# Fitting a nanobody to a partly apolar face of an N-acetyltransferase

The site on this N-acetyltransferase posed a problem of mixed chemistry. One helix presented a threonine, a leucine and two methionines, while arginines, a histidine and backbone groups lay nearby. A binder had to cover the greasy surface without leaving the polar groups stranded. All structures and outcomes described here came from computation, and none from experiment.

Target sequence: MRQIIYNDSERMKCWAAEHYHDAAVDDDSHTLGLEVDNKLICVVLYNGFTRHACSMHIVTDGLKRWADKRFLTAAFAYPFIQLGLNRVTAFVPASNTAALMLDMRLGFQPEGRMIEALEDDDLIVLGMLRRHCKWIDERYRHGR

Starting nanobody sequence: EVQLVESGGGLVQAGGSLRLSCVASGITISNDLMAWYRQPPGNERDWVATIIKDSTYYADSVKGRFTVSRDNAKNTLYLQMNSLEPEDTATYYCWDLKSNIWGQGTLVTVSS

A model of the two together, with the target as the first chain:
Amino acid sequence: MRQIIYNDSERMKCWAAEHYHDAAVDDDSHTLGLEVDNKLICVVLYNGFTRHACSMHIVTDGLKRWADKRFLTAAFAYPFIQLGLNRVTAFVPASNTAALMLDMRLGFQPEGRMIEALEDDDLIVLGMLRRHCKWIDERYRHGR
Amino acid sequence: EVQLVESGGGLVQAGGSLRLSCVASGITISNDLMAWYRQPPGNERDWVATIIKDSTYYADSVKGRFTVSRDNAKNTLYLQMNSLEPEDTATYYCWDLKSNIWGQGTLVTVSS
């Protein structure tokens, strides 16, 4: 049984750090989790908040079963509807083509490349605007 | 200097076909991650297709109708568009990961 976890942020952050040692986990990160049969398979971290935007980081158990419409709707509804943000940003190592492909498929658009932002790698900056987000109801895509 | 230049756009009737080209100069694009995006009139850019080495990936709306390919000898990326629909009307752009360069776009108009 799939269950979305809207709270329990410390458990979510701990799980994310165990599954990706470079995860952008800090004390002020907001979290969304996905459990299947009481076992976490995905955590989404939100941080880097400004008045209108945040960064979004997806950490998984390495399998594709996390990416269904119900969970993706919740993951984008949180920043765009509940928090009312206009934009989410993803940062992906240039060498991580699997993560780049995932973000392109989700609806992120490449915007920039931060040269040598990582050890022996660059960071690709991708963005998604609320008005372009296909995961939320059309009535929430417009407005400021 | 590095440039990507798209061409091959135009007016086509629904059900028709077009082949877009993206010619790179000042950079070699072999094996690079490259993508096609499109911007419908009055809307944001949407992802269309990506090629990484020999692997290709497509948005659901174009899967089975569009094919991305690359000719390394000509330093050119292609998008073959078949069974075109009015909803495919957009300016089409190519993008190269290594250089982070976009082309200037080529307009495709699909009439009913």

Numbering is sequential along each chain and follows no antibody scheme. At the start, the nanobody's CDR1 and CDR2 met the target helix at Thr97 and Met101, while CDR3 reached the target's Leu100, Met104 and neighboring strands. Framework residues extended the interface to the target's Arg131 and His132. Each mutant was compared with the parent sequence, meaning the best design up to that point.

## T50M, W95M and L97W

In the nanobody's CDR2, Thr50 lay against the target's Met101. In CDR3, Trp95 covered target Met104 and Pro110, and Leu97 touched target Leu100 and Ile124 while its backbone hydrogen-bonded to Arg113. Predicted affinity after T50M, W95M and L97W stood far below that of the parent sequence. No reliable binding pose emerged, and the three changes in shape could not be judged separately.

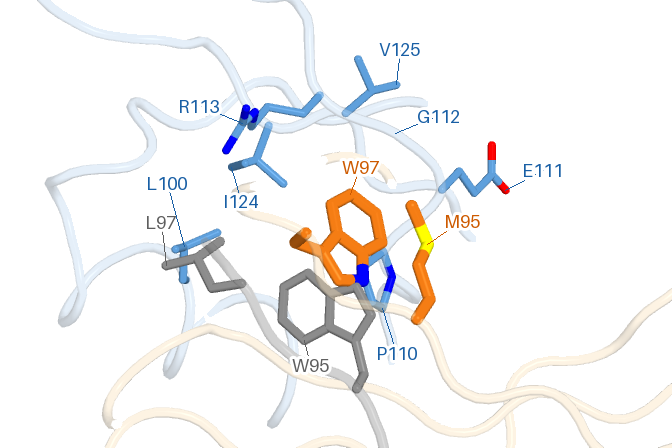
L97W and W95M near target Leu100, Pro110, Arg113 and Ile124, with old side chains gray, new ones orange and target residues blue. These views use one predicted model apiece and draw its polar contacts as dashes; the text counts only contacts that most of the models share.

## L33F and I52Q

The nanobody's Leu33, in CDR1, touched the target's Thr97, and Ile52, in CDR2, touched its Met101. When L33F and I52Q were applied, the modelled association strengthened, and this mutant became the parent sequence. Phe33 spread across target Thr97, Leu100, Met101 and Met104, Gln52 hydrogen-bonded to that threonine, and the nanobody's Trp95 reached target Leu100. A broad ring on apolar helix surface, with a polar neighbor for the hydroxyl, was a plausible explanation, though neither mutation could be credited alone.

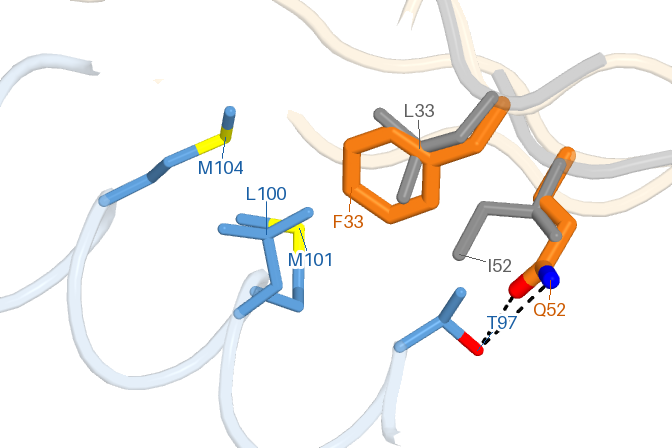
L33F and I52Q beside target Thr97, Leu100, Met101 and Met104.

## T50F and K98E

The nanobody's Thr50 rested on target Met101, while Lys98 in CDR3 only grazed target Arg113. Our calculations indicated that T50F with K98E strongly disfavored complex formation. The mutant could not be placed with confidence. A glutamate near an arginine looked reasonable on charge, so crowding by Phe50 was a possible cause, but an unproven one.

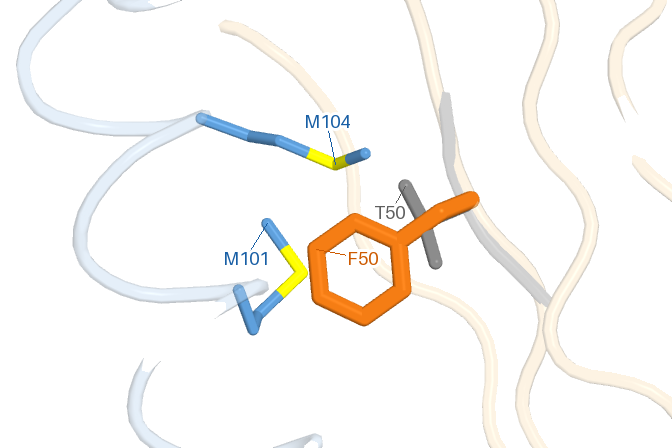
T50F, superposed on the parent's pose, near target Met101 and Met104.

## T50I

This mutation kept the branched shape of the nanobody's Thr50, next to target Met101, but traded its hydroxyl for an ethyl group. Against the target, the T50I mutant was predicted to perform far worse than the parent sequence. Ile50 reached both Met101 and Met104, and the nanobody's Trp47 gained a hydrogen bond to the Met104 backbone. However, framework Tyr37 lost its hydrogen bond to the target's Phe108 backbone and its packing against Gln109 and Pro110. The added bulk may have shifted the nanobody, buying local contact at a distant cost.

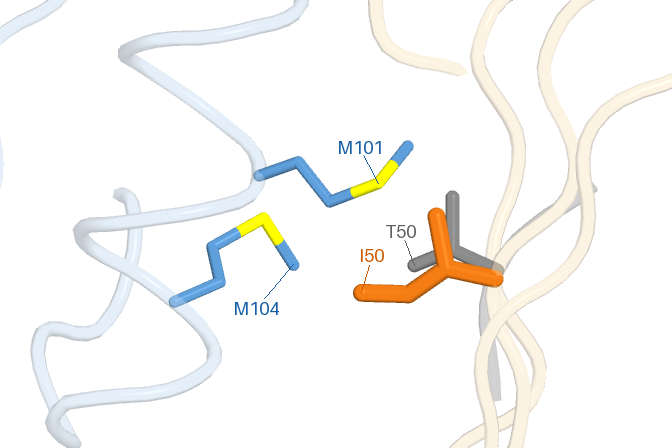
T50I beside target Met101 and Met104.

## W95I and L97Q

In CDR3, Trp95 now spanned the target's Leu100, Met104 and Pro110, and Leu97 lay between its Leu100 and Ile124. With W95I and L97Q, predicted binding came out much weaker than for the parent sequence. There was no dependable pose to inspect. Isoleucine probably could not bridge helix and strand as the indole had, although the glutamine might also have contributed.

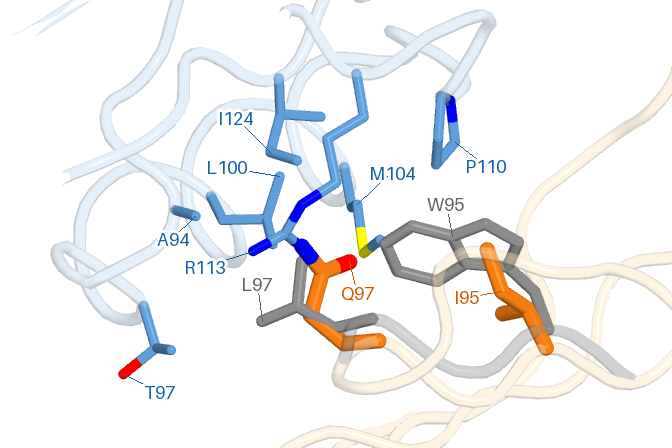
L97Q and W95I, superposed on the parent's pose, near target Leu100, Met104, Pro110, Arg113 and Ile124.

## Q52D

The nanobody's Gln52 packed against the target's Thr97 and hydrogen-bonded to it. Computed affinity after Q52D improved, and the aspartate was carried forward. The shorter, charged side chain hardly reached Thr97 in this model, so the contacts did not explain the gain.

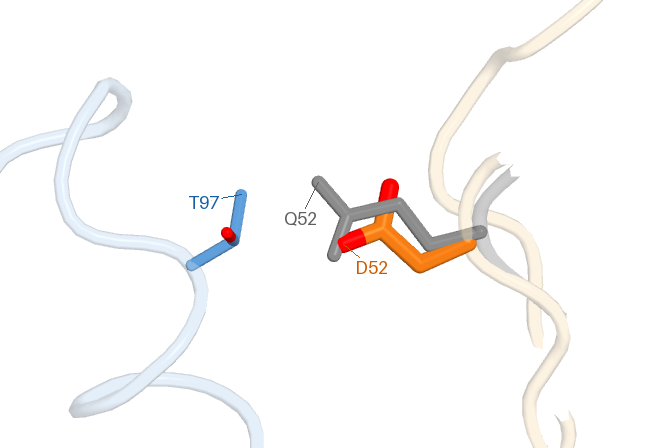
Q52D beside target Thr97.

## F33H and Y57F

The nanobody's Phe33 covered the target helix from Thr97 to Met104, and Tyr57 in CDR2 leaned on target Met101. Predicted affinity after F33H and Y57F stood far below that of the parent sequence. No convincing complex was found. A smaller, polar imidazole seemed a poor partner for leucine and methionine, but loss of the tyrosine hydroxyl could not be ruled out as a cause.

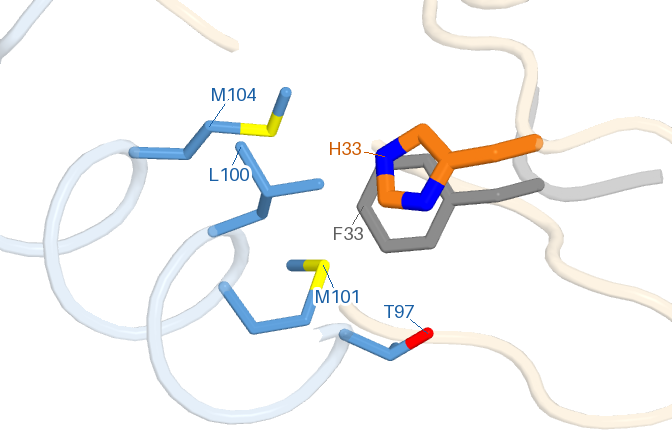
F33H facing target Thr97, Leu100, Met101 and Met104.

## L97F

The nanobody's Leu97 sat against target Leu100 and Ile124, its backbone bonded to target Arg113. When L97F was applied, the modelled association weakened sharply. The pose became uncertain even though the side chain remained apolar. This space between helix and strand probably could not take a rigid ring, which also fitted the earlier mutant containing L97W.

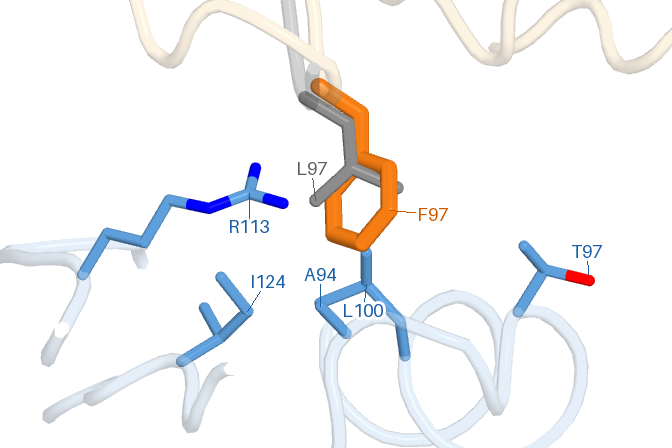
L97F among target Ala94, Thr97, Leu100, Arg113 and Ile124.

## Y58Q

Tyr58, in the nanobody's CDR2, made only glancing contact with target Arg105. Our calculations indicated that Y58Q was roughly neutral toward complex formation, and the parent sequence was retained. Gln58 was just as peripheral, although the nanobody's Ala35 now touched target Met104. The ring had apparently contributed little.

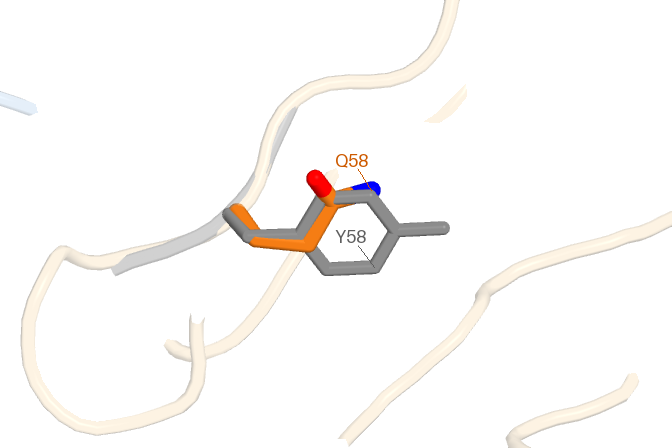
Y58Q, with no target residue near enough to be drawn.

## D32N, F33I and D52F

On the nanobody, Asp32 in CDR1 had no consistent target contact, Phe33 covered the target helix, and Asp52 skimmed that helix at Thr97. Against the target, the mutant carrying D32N, F33I and D52F was predicted to perform far worse than the parent sequence. It had no well-defined pose. Removing one ring from the apolar patch and adding another beside a hydroxyl could each have hurt, as could losing two negative charges.

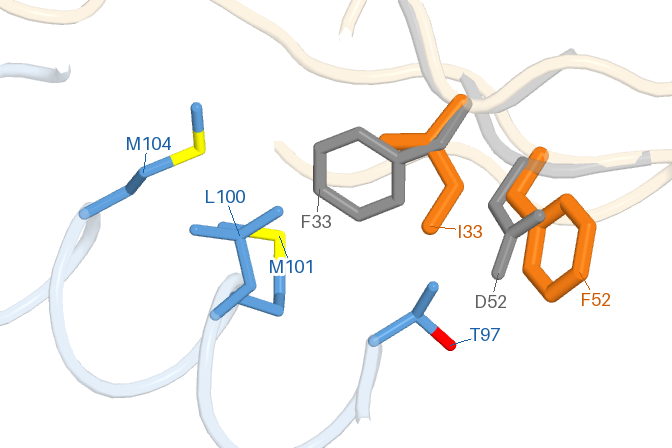
F33I and D52F, superposed on the parent's pose, near target Thr97, Leu100, Met101 and Met104.

## F33M

Here the nanobody's Phe33, lying over target Thr97, Leu100, Met101 and Met104, was exchanged for a flexible apolar chain. With F33M, predicted binding came out weaker than for the parent sequence. Met33 kept the other contacts but missed Met104. The nanobody's Tyr37 also lost target Met104, and its Trp95 lost target Leu100, suggesting that the ring had helped seat its neighbors.

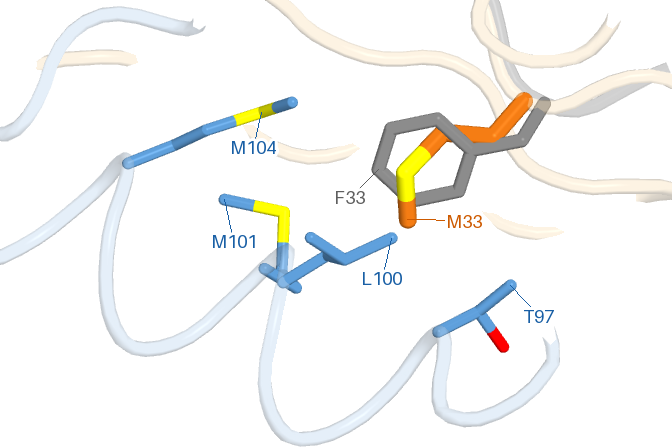
F33M against target Thr97, Leu100, Met101 and Met104.

## F33K, Y57W and N100Y

The nanobody's Phe33 and Tyr57 both met the target helix, sharing Met101, while Asn100 in CDR3 touched target Arg113. Computed affinity after F33K, Y57W and N100Y was greatly reduced. Lys33 hydrogen-bonded to target Thr97 but left the apolar residues, and Trp57 touched Thr97 and Met101. The nanobody's Tyr100 lay along target Pro110 to Arg113 and made backbone hydrogen bonds there. These gains apparently could not offset the lost helix packing and the loss of the bond from framework Tyr37 to target Phe108.

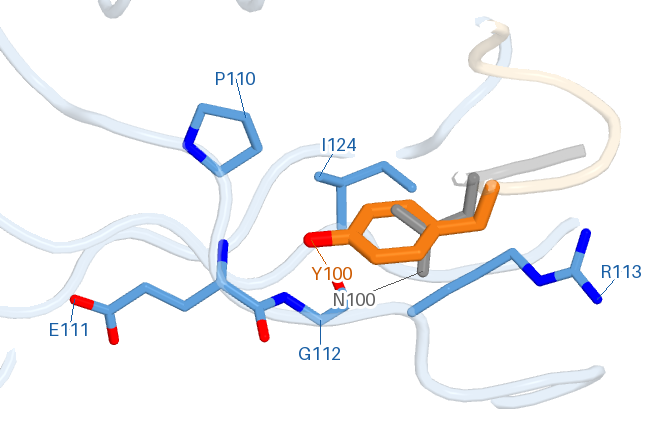
N100Y alongside target Pro110, Glu111, Gly112 and Arg113.

## F33L and N100L

This mutant returned the nanobody's helix-covering Phe33 to leucine and replaced its Asn100, which adjoined target Arg113. When F33L and N100L were applied, the modelled association weakened greatly. Leu33 reached only target Met101, while the new CDR3 leucine touched target Gly112 and Arg113. The nanobody's Tyr37 lost target Met104, Gln109 and the Phe108 hydrogen bond. Thinner coverage of the helix was a likely contributor, though the mutations were not separated.

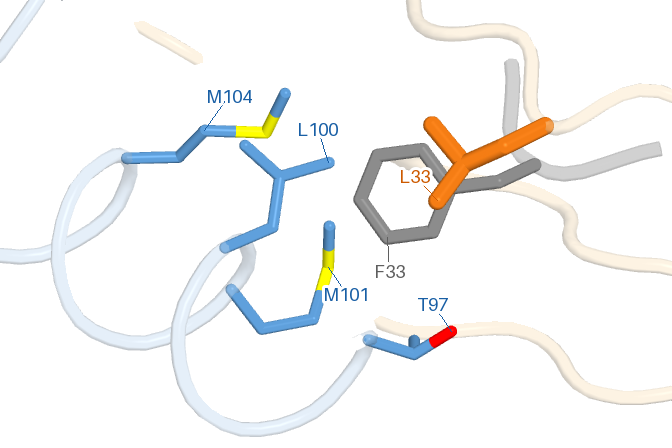
F33L near target Thr97, Leu100, Met101 and Met104.

## T50D, Y57F and L97S

The nanobody's Thr50 and Tyr57 both contacted target Met101, and its Leu97 packed against target Leu100 and Ile124. Our calculations indicated that T50D, Y57F and L97S together strongly disfavored complex formation. No trustworthy pose resulted. Burying a carboxylate against methionine would be costly, and serine might have left a cavity, but both explanations were conjecture.

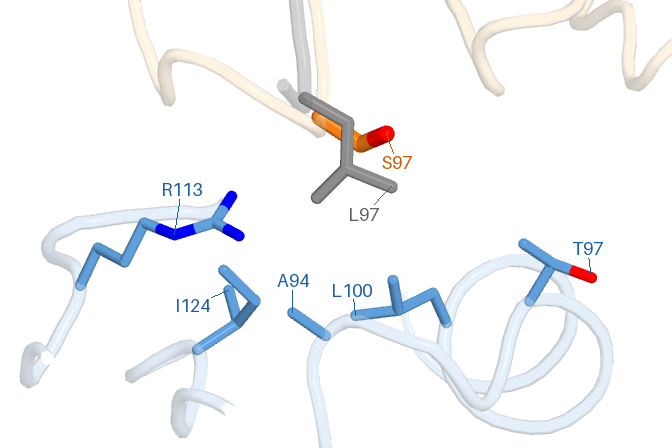
L97S near target Ala94, Thr97, Leu100, Arg113 and Ile124.

## Y58R, L97Q and N100G

On the nanobody, Tyr58 brushed target Arg105, Leu97 lay against target Leu100 and Ile124, and Asn100 touched target Arg113. Against the target, the mutant carrying Y58R, L97Q and N100G was predicted to perform better than the parent sequence, which it replaced.

Gln97 kept the packing on target Leu100 and the backbone bond to Arg113, and added hydrogen bonds to Arg113 and the target's Ala94 backbone. The nanobody's Trp95 picked up target Ile124 and its Ala35 met target Met104, while Arg58 and Gly100 scarcely engaged. A slender chain with a polar tip seemed to suit this partly polar space, though the gain belonged to all three mutations. It also made W95I the likelier liability in the earlier pairing with L97Q.

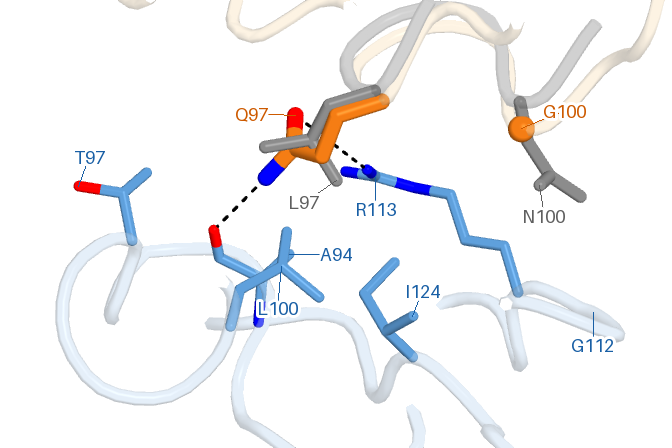
L97Q and N100G near target Ala94, Leu100, Gly112, Arg113 and Ile124.

## A35G and R58I

The nanobody's Ala35, at the end of CDR1, touched target Met104, and Arg58 stayed at the fringe near target Arg105. With A35G and R58I, predicted binding came out much weaker than for the parent sequence. Gly35 made no lasting contact, and Ile58 remained peripheral. The nanobody's Tyr37 lost target Phe108 and Gln109, and its Trp95 lost target Leu100. Since position 58 had accepted quite different side chains, the missing methyl and freer backbone at 35 were the likelier cause.

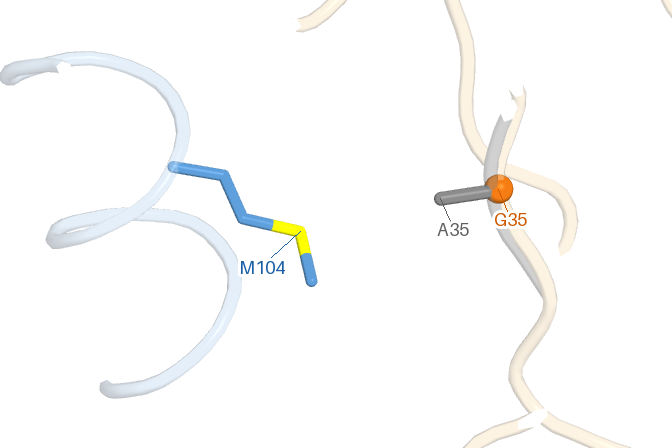
A35G beside target Met104.

## F33I

The nanobody's Phe33 still covered target Thr97, Leu100, Met101 and Met104 when it alone was changed to isoleucine. Predicted affinity after F33I stood below that of the parent sequence. Ile33 reached Thr97 and Leu100 but neither methionine, and the nanobody's Ala35 and Tyr37 both lost Met104. Small gains elsewhere did not compensate. As with methionine, an apolar side chain without the ring's breadth seemed insufficient.

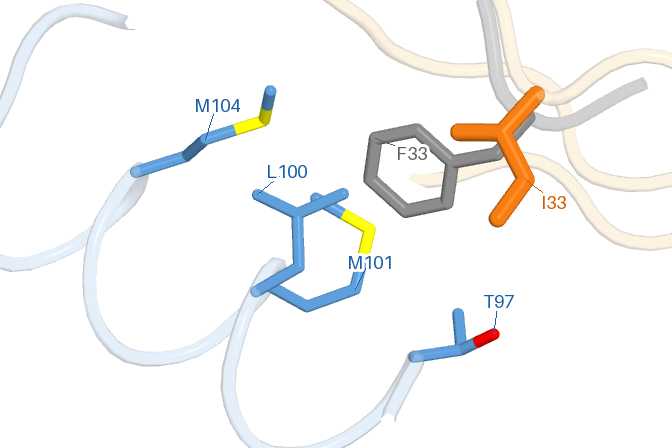
F33I against target Thr97, Leu100, Met101 and Met104.

## What the predictions favored

The best design carried L33F, I52D (by way of glutamine), Y58R, L97Q and N100G. It was predicted to bind far better than the starting nanobody, with a confidently modelled interface.

Final nanobody sequence: EVQLVESGGGLVQAGGSLRLSCVASGITISNDFMAWYRQPPGNERDWVATIDKDSTYRADSVKGRFTVSRDNAKNTLYLQMNSLEPEDTATYYCWDQKSGIWGQGTLVTVSS

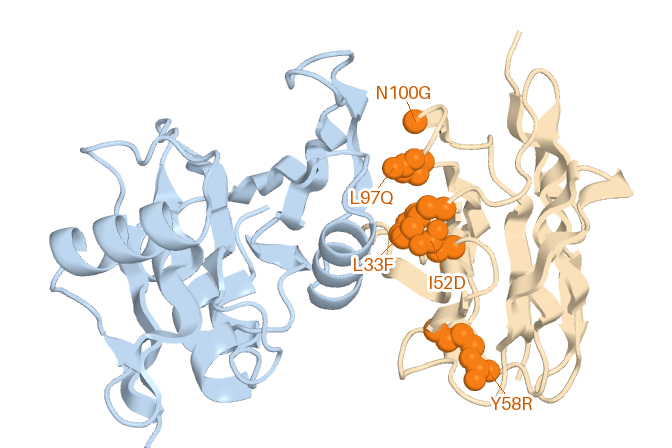
The final complex, with the target pale blue, the nanobody pale orange and the side chains that differ from the start as orange spheres.

The predictions favored broad aromatic cover for the target's Leu100, Met101 and Met104. The nanobody supplied it through Phe33 and Trp95, with Trp47 and Tyr57 alongside and the small Ala35 and Thr50 fitted between. Polar groups suited the margins, where Asp52 hydrogen-bonded to target Thr97 in the final model and Gln97 to target Ala94 and Arg113. Position 58 appeared to matter little.

The framework also carried the interface, although it was never mutated. Its Glu44 formed a salt bridge with target Arg131, its Arg45 and Asp46 hydrogen-bonded to target His132, and its Tyr37 bonded to the target's Phe108 backbone. That last bond vanished in several of the poorest mutants.

On these predictions, a binder should avoid extra bulk at 50, a ring at 97 and any of the tested substitutes for Phe33, and probably should not shrink Trp95 or Ala35. New contacts were a poor bargain whenever they came with Tyr37 losing its hold on the target.